Side-chain swaps in a minibinder against MPN domain-containing protein

The starting design is a 71-residue minibinder that lays two helices against its target, MPN domain-containing protein.

Target sequence: MKIDRMALDEIRRHAEAGYPNEICGLLVAAKGDSVVAETRPIRNTVVDRARDRYELDPIEYIRAQKECDERGLDVLGYYHSHPDHPAQASSTDAERSWAGASYLIVSCVQGRCVDQNSFRAERDGGPLRQEELVVA

Starting design: GRRERLMPFFRQFSNLYIRNGGISREYAIEAFDAYFGDDVESEEDLEDYREDLEEFLRLYEELKARVEAAR

All structures and outcomes here are computed predictions, with no affinity measurements behind them.

On the binder's first helix, Phe9 rests on target Ile62, Leu16 on target Leu56, Pro58 and Tyr61, and Asn15 and Ile18 on target Trp98. Binder Gln12, Arg19 and Asn20 add hydrogen bonds. From the second helix, Tyr27, Glu30, Ala34 and Tyr35 meet a helical stretch of the target between Pro58 and Lys66. Each variant is built on and compared with the reference, the best design so far, which is initially the starting design.

What does Leu16Ala do in the binder's first helix? Predicted binding is weaker. Leucine lies against target Leu56, Pro58 and Tyr61, whereas with alanine the binder cannot be placed reliably. A lone methyl group probably covers too little of this nonpolar patch, and leucine stays.

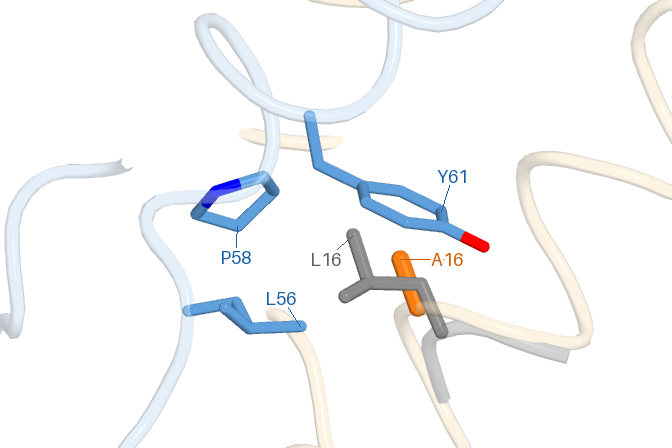
Leu16Ala beside target Leu56, Pro58 and Tyr61, with the old side chain in gray, the new one in orange and target residues in blue. Each close-up shows one of several predicted models, with close polar atoms joined by dashes; a bond that most other predictions lack is treated as absent in the text.

How does Ala34Val fare on the second helix? It is predicted to be neutral, so the reference stands. Alanine touches target Arg63, and the larger valine also reaches Ile62. Other contacts appear, including a salt bridge from binder Asp38 to target Lys66, but they bring no net advantage.

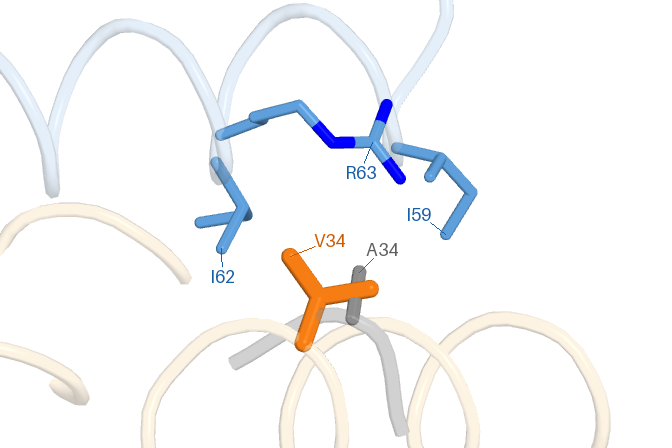
Ala34Val with target Ile59, Ile62 and Arg63.

What follows from Pro8Arg in the first helix? The swap is predicted to be beneficial, and this variant becomes the reference. Proline has no steady contact with the target, and arginine only grazes target Asp69. Binder Tyr35 gains a hydrogen bond to that aspartate, although binder Arg5 now lies near the like-charged target Lys66. Since proline lacks the backbone NH that helical hydrogen bonding uses, the benefit may come from a more regular helix.

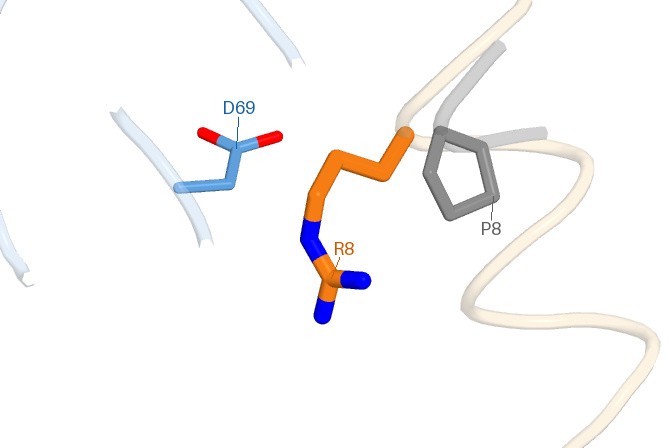
Pro8Arg with target Asp69.

Does Ala34Ser change the picture? It is predicted to be harmless, but is not carried forward. In this reference, alanine only brushes target Ile59, Ile62, Arg63 and Lys66, and serine brushes all but Ile62. Such loose contact may explain why a small polar group does about as well as a small nonpolar one.

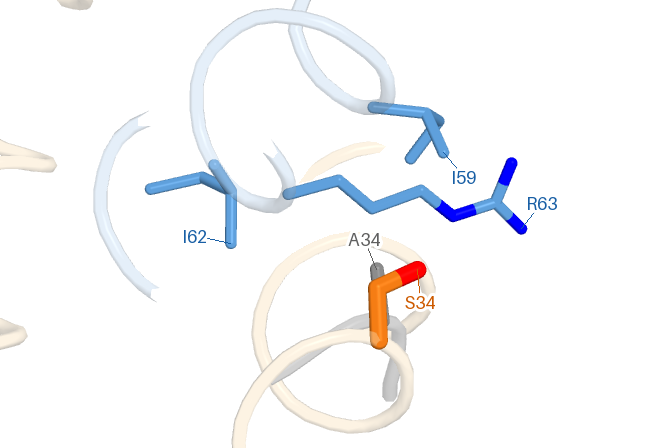
Ala34Ser beside target Ile59, Ile62 and Arg63.

What is the effect of Phe9Ala on the first helix? The variant is inferior by the score and is set aside. The phenyl ring lies against target Ile62, which alanine hardly reaches. The likely cost is the loss of hydrophobic cover over that isoleucine.

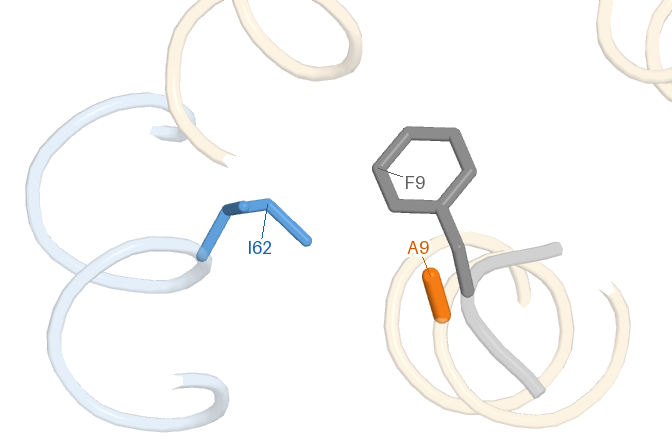
Phe9Ala with target Ile62.

How does the binder respond to Leu16Gln? Predicted binding is much weaker. Leucine's contacts with target Leu56, Pro58 and Tyr61 give way to a complex with no dependable arrangement. Glutamine is roughly similar in size but ends in a polar amide, which suggests that the patch needs nonpolar character as well as bulk.

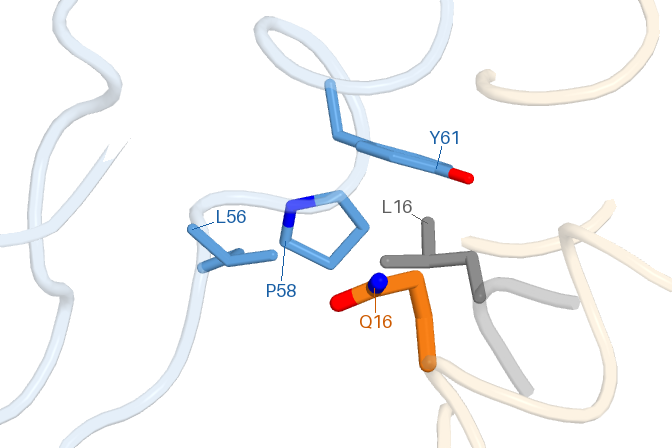
Leu16Gln with target Leu56, Pro58 and Tyr61.

What happens with Ala31Phe on the second helix? It is predicted to be strongly deleterious, so alanine remains. The small side chain sits just within reach of target Pro58, Ile59 and Ile62, and with phenylalanine the binder's position becomes uncertain. There is probably too little room for a ring between the helices, so a light contact need not signal space to fill.

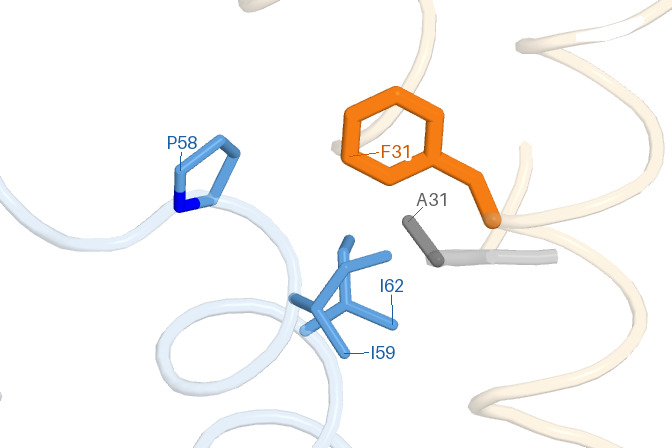
Ala31Phe facing target Pro58, Ile59 and Ile62.

Where does Tyr27Thr, one turn earlier, leave the design? It gives a large predicted gain and joins Arg8 in the reference. Both tyrosine and threonine rest on target Pro58, and the only added contact is between binder Arg19 and target Leu56. The smaller side chain may let the binder settle more comfortably, but the contacts alone do not explain so large an effect.

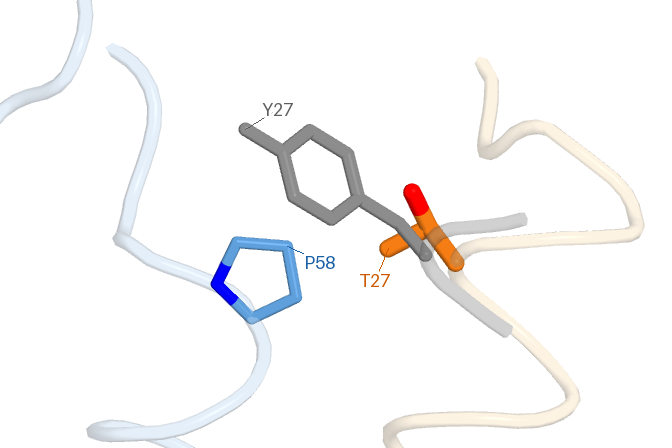
Tyr27Thr with target Pro58.

What does Leu16Trp do to this reference? The result is a large predicted loss, and the swap is dropped. Leucine fits against target Leu56, Pro58 and Tyr61, while the tryptophan variant has no trustworthy placement. Tryptophan is also hydrophobic, so its broad, rigid ring system is the likely difficulty.

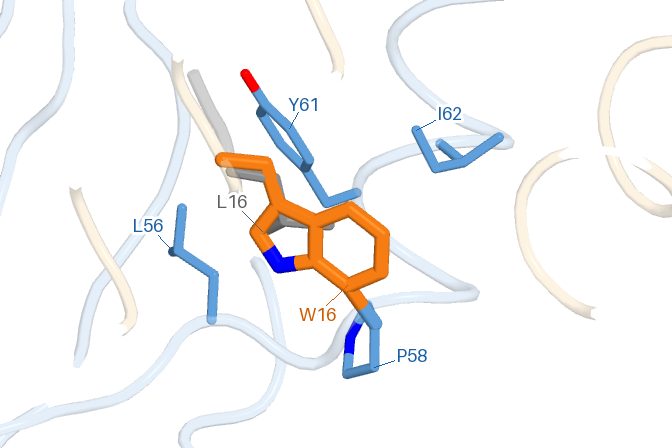
Leu16Trp among target Leu56, Pro58, Tyr61 and Ile62.

Does Asn15Ala, next door on the first helix, make a difference? Predicted binding is about the same, and asparagine is kept. It both touches and hydrogen-bonds to target Trp98, whereas alanine retains only the touch. The bond seems to add little, perhaps because water can satisfy the same polar groups.

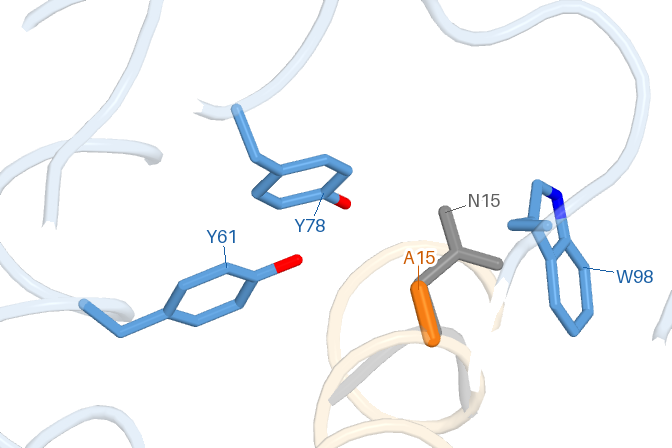
Asn15Ala with target Tyr61, Tyr78 and Trp98.

How does Arg19Met, further along that helix, compare? It is superior by the score and becomes the reference. Arginine hydrogen-bonds to the side chain and backbone of target Tyr54 and touches Leu56, but it also lies against the target's positively charged Arg96. Methionine gives up those bonds and nestles against target Leu56, Tyr61 and Tyr78, while binder Ala34 gains contact with target Arg63. Relief of charge repulsion and added nonpolar packing plausibly outweigh the lost bonds.

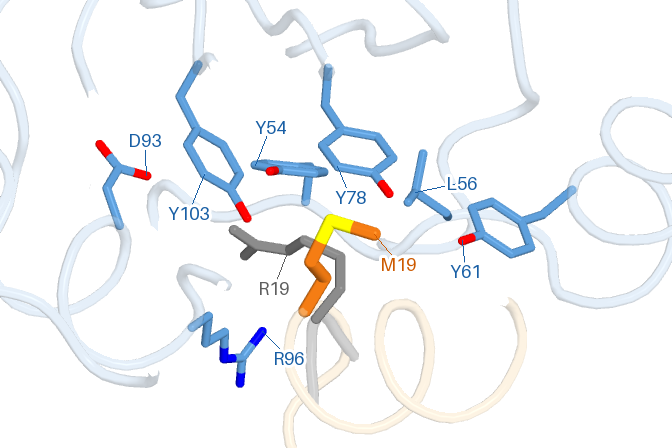
Arg19Met among target Tyr54, Leu56, Tyr61, Tyr78, Asp93, Arg96 and Tyr103.

What comes of Asp38Ser on the second helix? It is predicted to be neutral and is not adopted. Aspartate only skims target Arg63 and Lys66, while serine hydrogen-bonds to that lysine. Binder Ala34 loses its packing against target Arg63, so small changes may be cancelling out.

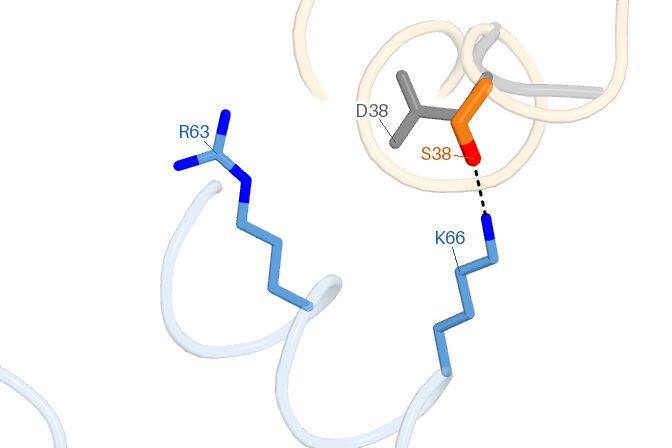
Asp38Ser with target Arg63 and Lys66.

How does Leu16Arg turn out? It is far inferior by the score, leaving the reference unchanged. Of leucine's three target partners, arginine keeps only Tyr61, and binder Gln12 loses its hydrogen bonds to target Tyr61, Gln65 and Asp69. New contacts from binder Met19 to target Arg96 and from binder Ile23 to target Pro58 do not compensate. A long, charged side chain appears to suit the patch poorly and to disturb its neighbours.

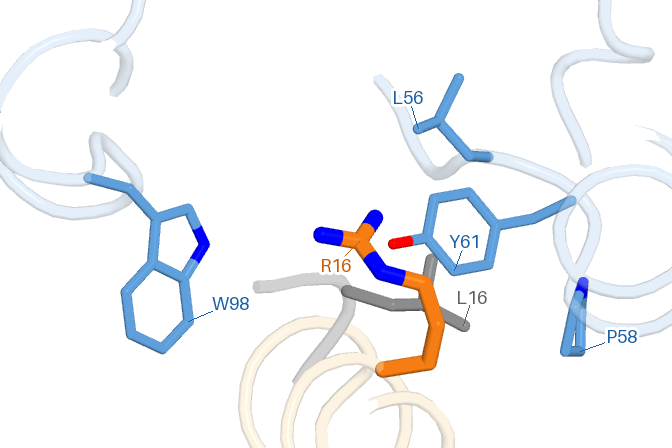
Leu16Arg with target Leu56, Pro58, Tyr61 and Trp98.

What about the opposite charge, Leu16Asp? It is predicted to be harmful, so leucine is retained. Aspartate touches target Tyr61 but misses Leu56 and Pro58. Binder Ile23 picks up target Pro58, yet binder Asn15 loses its bond to target Trp98 and binder Ala34 its contact with target Ile59. A short carboxylate probably covers little of the patch and is costly to remove from water.

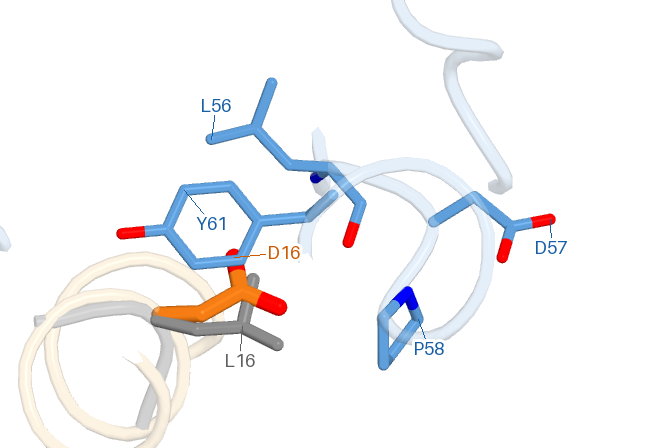
Leu16Asp with target Leu56, Asp57, Pro58 and Tyr61.

Does Arg8Lys shift the balance on the first helix? The variant is about level by the score, and Arg8 stays. Lysine forms a salt bridge with target Asp69, which arginine scarcely contacts. That this earns nothing fits the idea that removing proline is what matters at this position.

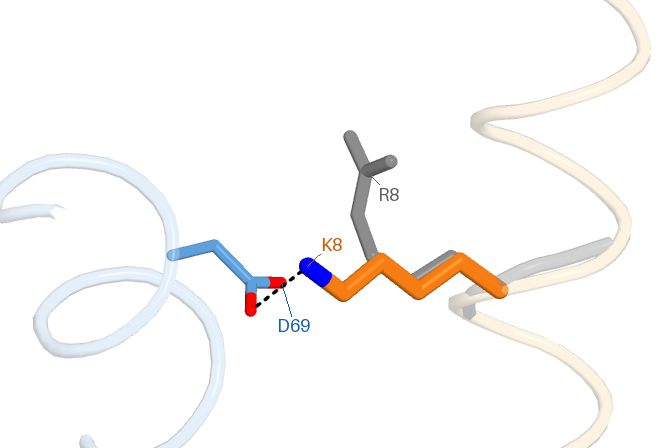
Arg8Lys beside target Asp69.

What does Gln12Tyr bring, one turn further on? It is predicted to be harmless, with no gain to carry forward. Both side chains lie against target Gln65, and both hydrogen-bond to target Asp69, while a backbone-mediated bond with target Tyr61 persists. The bond to Gln65 disappears, as do binder Asn15's bond to target Trp98 and binder Ala34's packing on target Arg63. Tyrosine seems to preserve enough of glutamine's role.

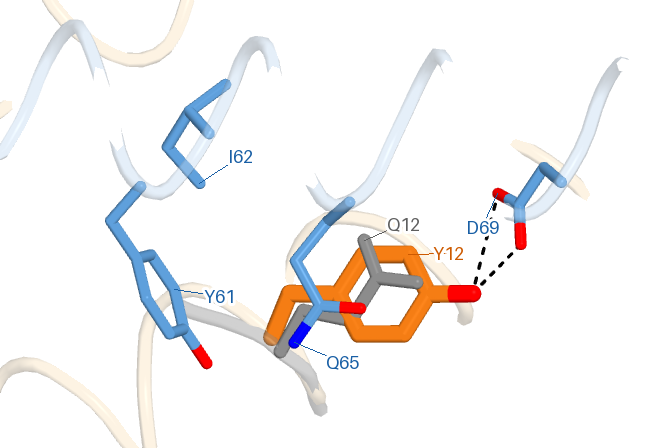
Gln12Tyr with target Tyr61, Ile62, Gln65 and Asp69.

How does Tyr35Glu fare on the second helix? Predicted binding is weaker, and tyrosine stays. Its ring lies against target Ile62 and Lys66, and it hydrogen-bonds to target Asp69. Glutamate keeps only the packing and backbone hydrogen bond with Lys66. Binder Asp39 also loses its salt bridge to that lysine, and binder Ala34 its packing on target Arg63, so the cost may arise partly beyond the swapped position.

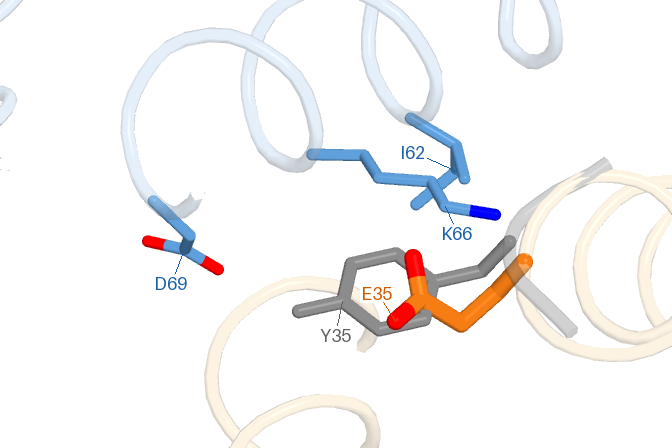
Tyr35Glu with target Ile62, Lys66 and Asp69.

And what of the shorter acid, Tyr35Asp? It is predicted to be neutral, and the reference holds. Aspartate retains just the backbone hydrogen bond to target Lys66, and binder Ala34 again leaves target Arg63. Here, however, binder Asp39 keeps its salt bridge and binder Arg8 settles against target Asp69. These differences may separate the two acids, since loss of the ring alone cannot explain the glutamate result.

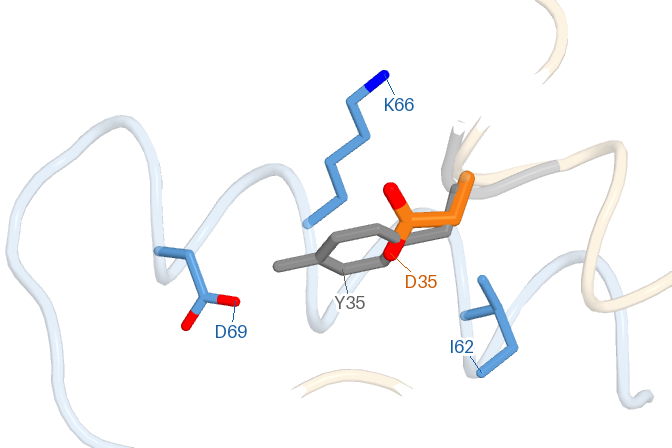
Tyr35Asp with target Ile62, Lys66 and Asp69.

The best design overall is Pro8Arg + Tyr27Thr + Arg19Met. Its predicted binding is much stronger than that of the starting design, and its interface is modelled with confidence.

Final design: GRRERLMRFFRQFSNLYIMNGGISRETAIEAFDAYFGDDVESEEDLEDYREDLEEFLRLYEELKARVEAAR

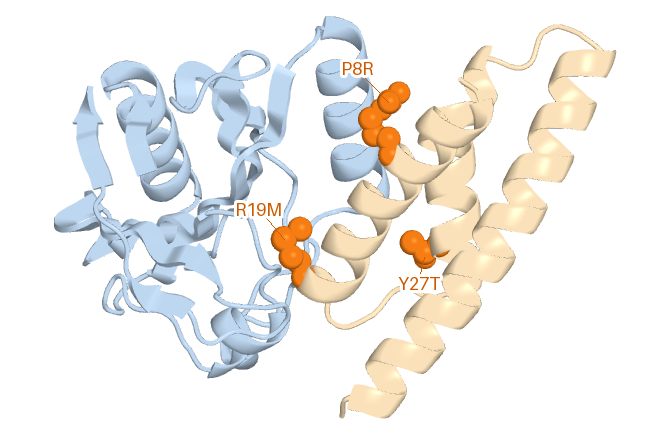
The whole final complex, with the target in pale blue, the binder in pale orange and the side chains from Pro8Arg + Tyr27Thr + Arg19Met as orange spheres.

Against this target, the predictions favor well-fitted nonpolar side chains on the binder's first helix: Phe9 on target Ile62, Leu16 on target Leu56, Pro58 and Tyr61, and Met19 on target Leu56, Tyr61 and Tyr78. Position 16 looks especially demanding, since leucine outranks every smaller, bulkier, polar or charged replacement tried. On the second helix, they favor compact residues near target Pro58, with threonine at 27 and alanine at 31. Binder position 35 accepts tyrosine or aspartate, and positions 12, 15, 34 and 38 tolerate the swaps tried, with an extra hydrogen bond or salt bridge giving no assured gain. Arginine and lysine serve about equally at position 8.

The binder choices the predictions disfavor are proline at 8, alanine at 9, a positively charged arginine at 19 beside target Arg96, aromatic bulk at 27 or 31, and glutamate at 35.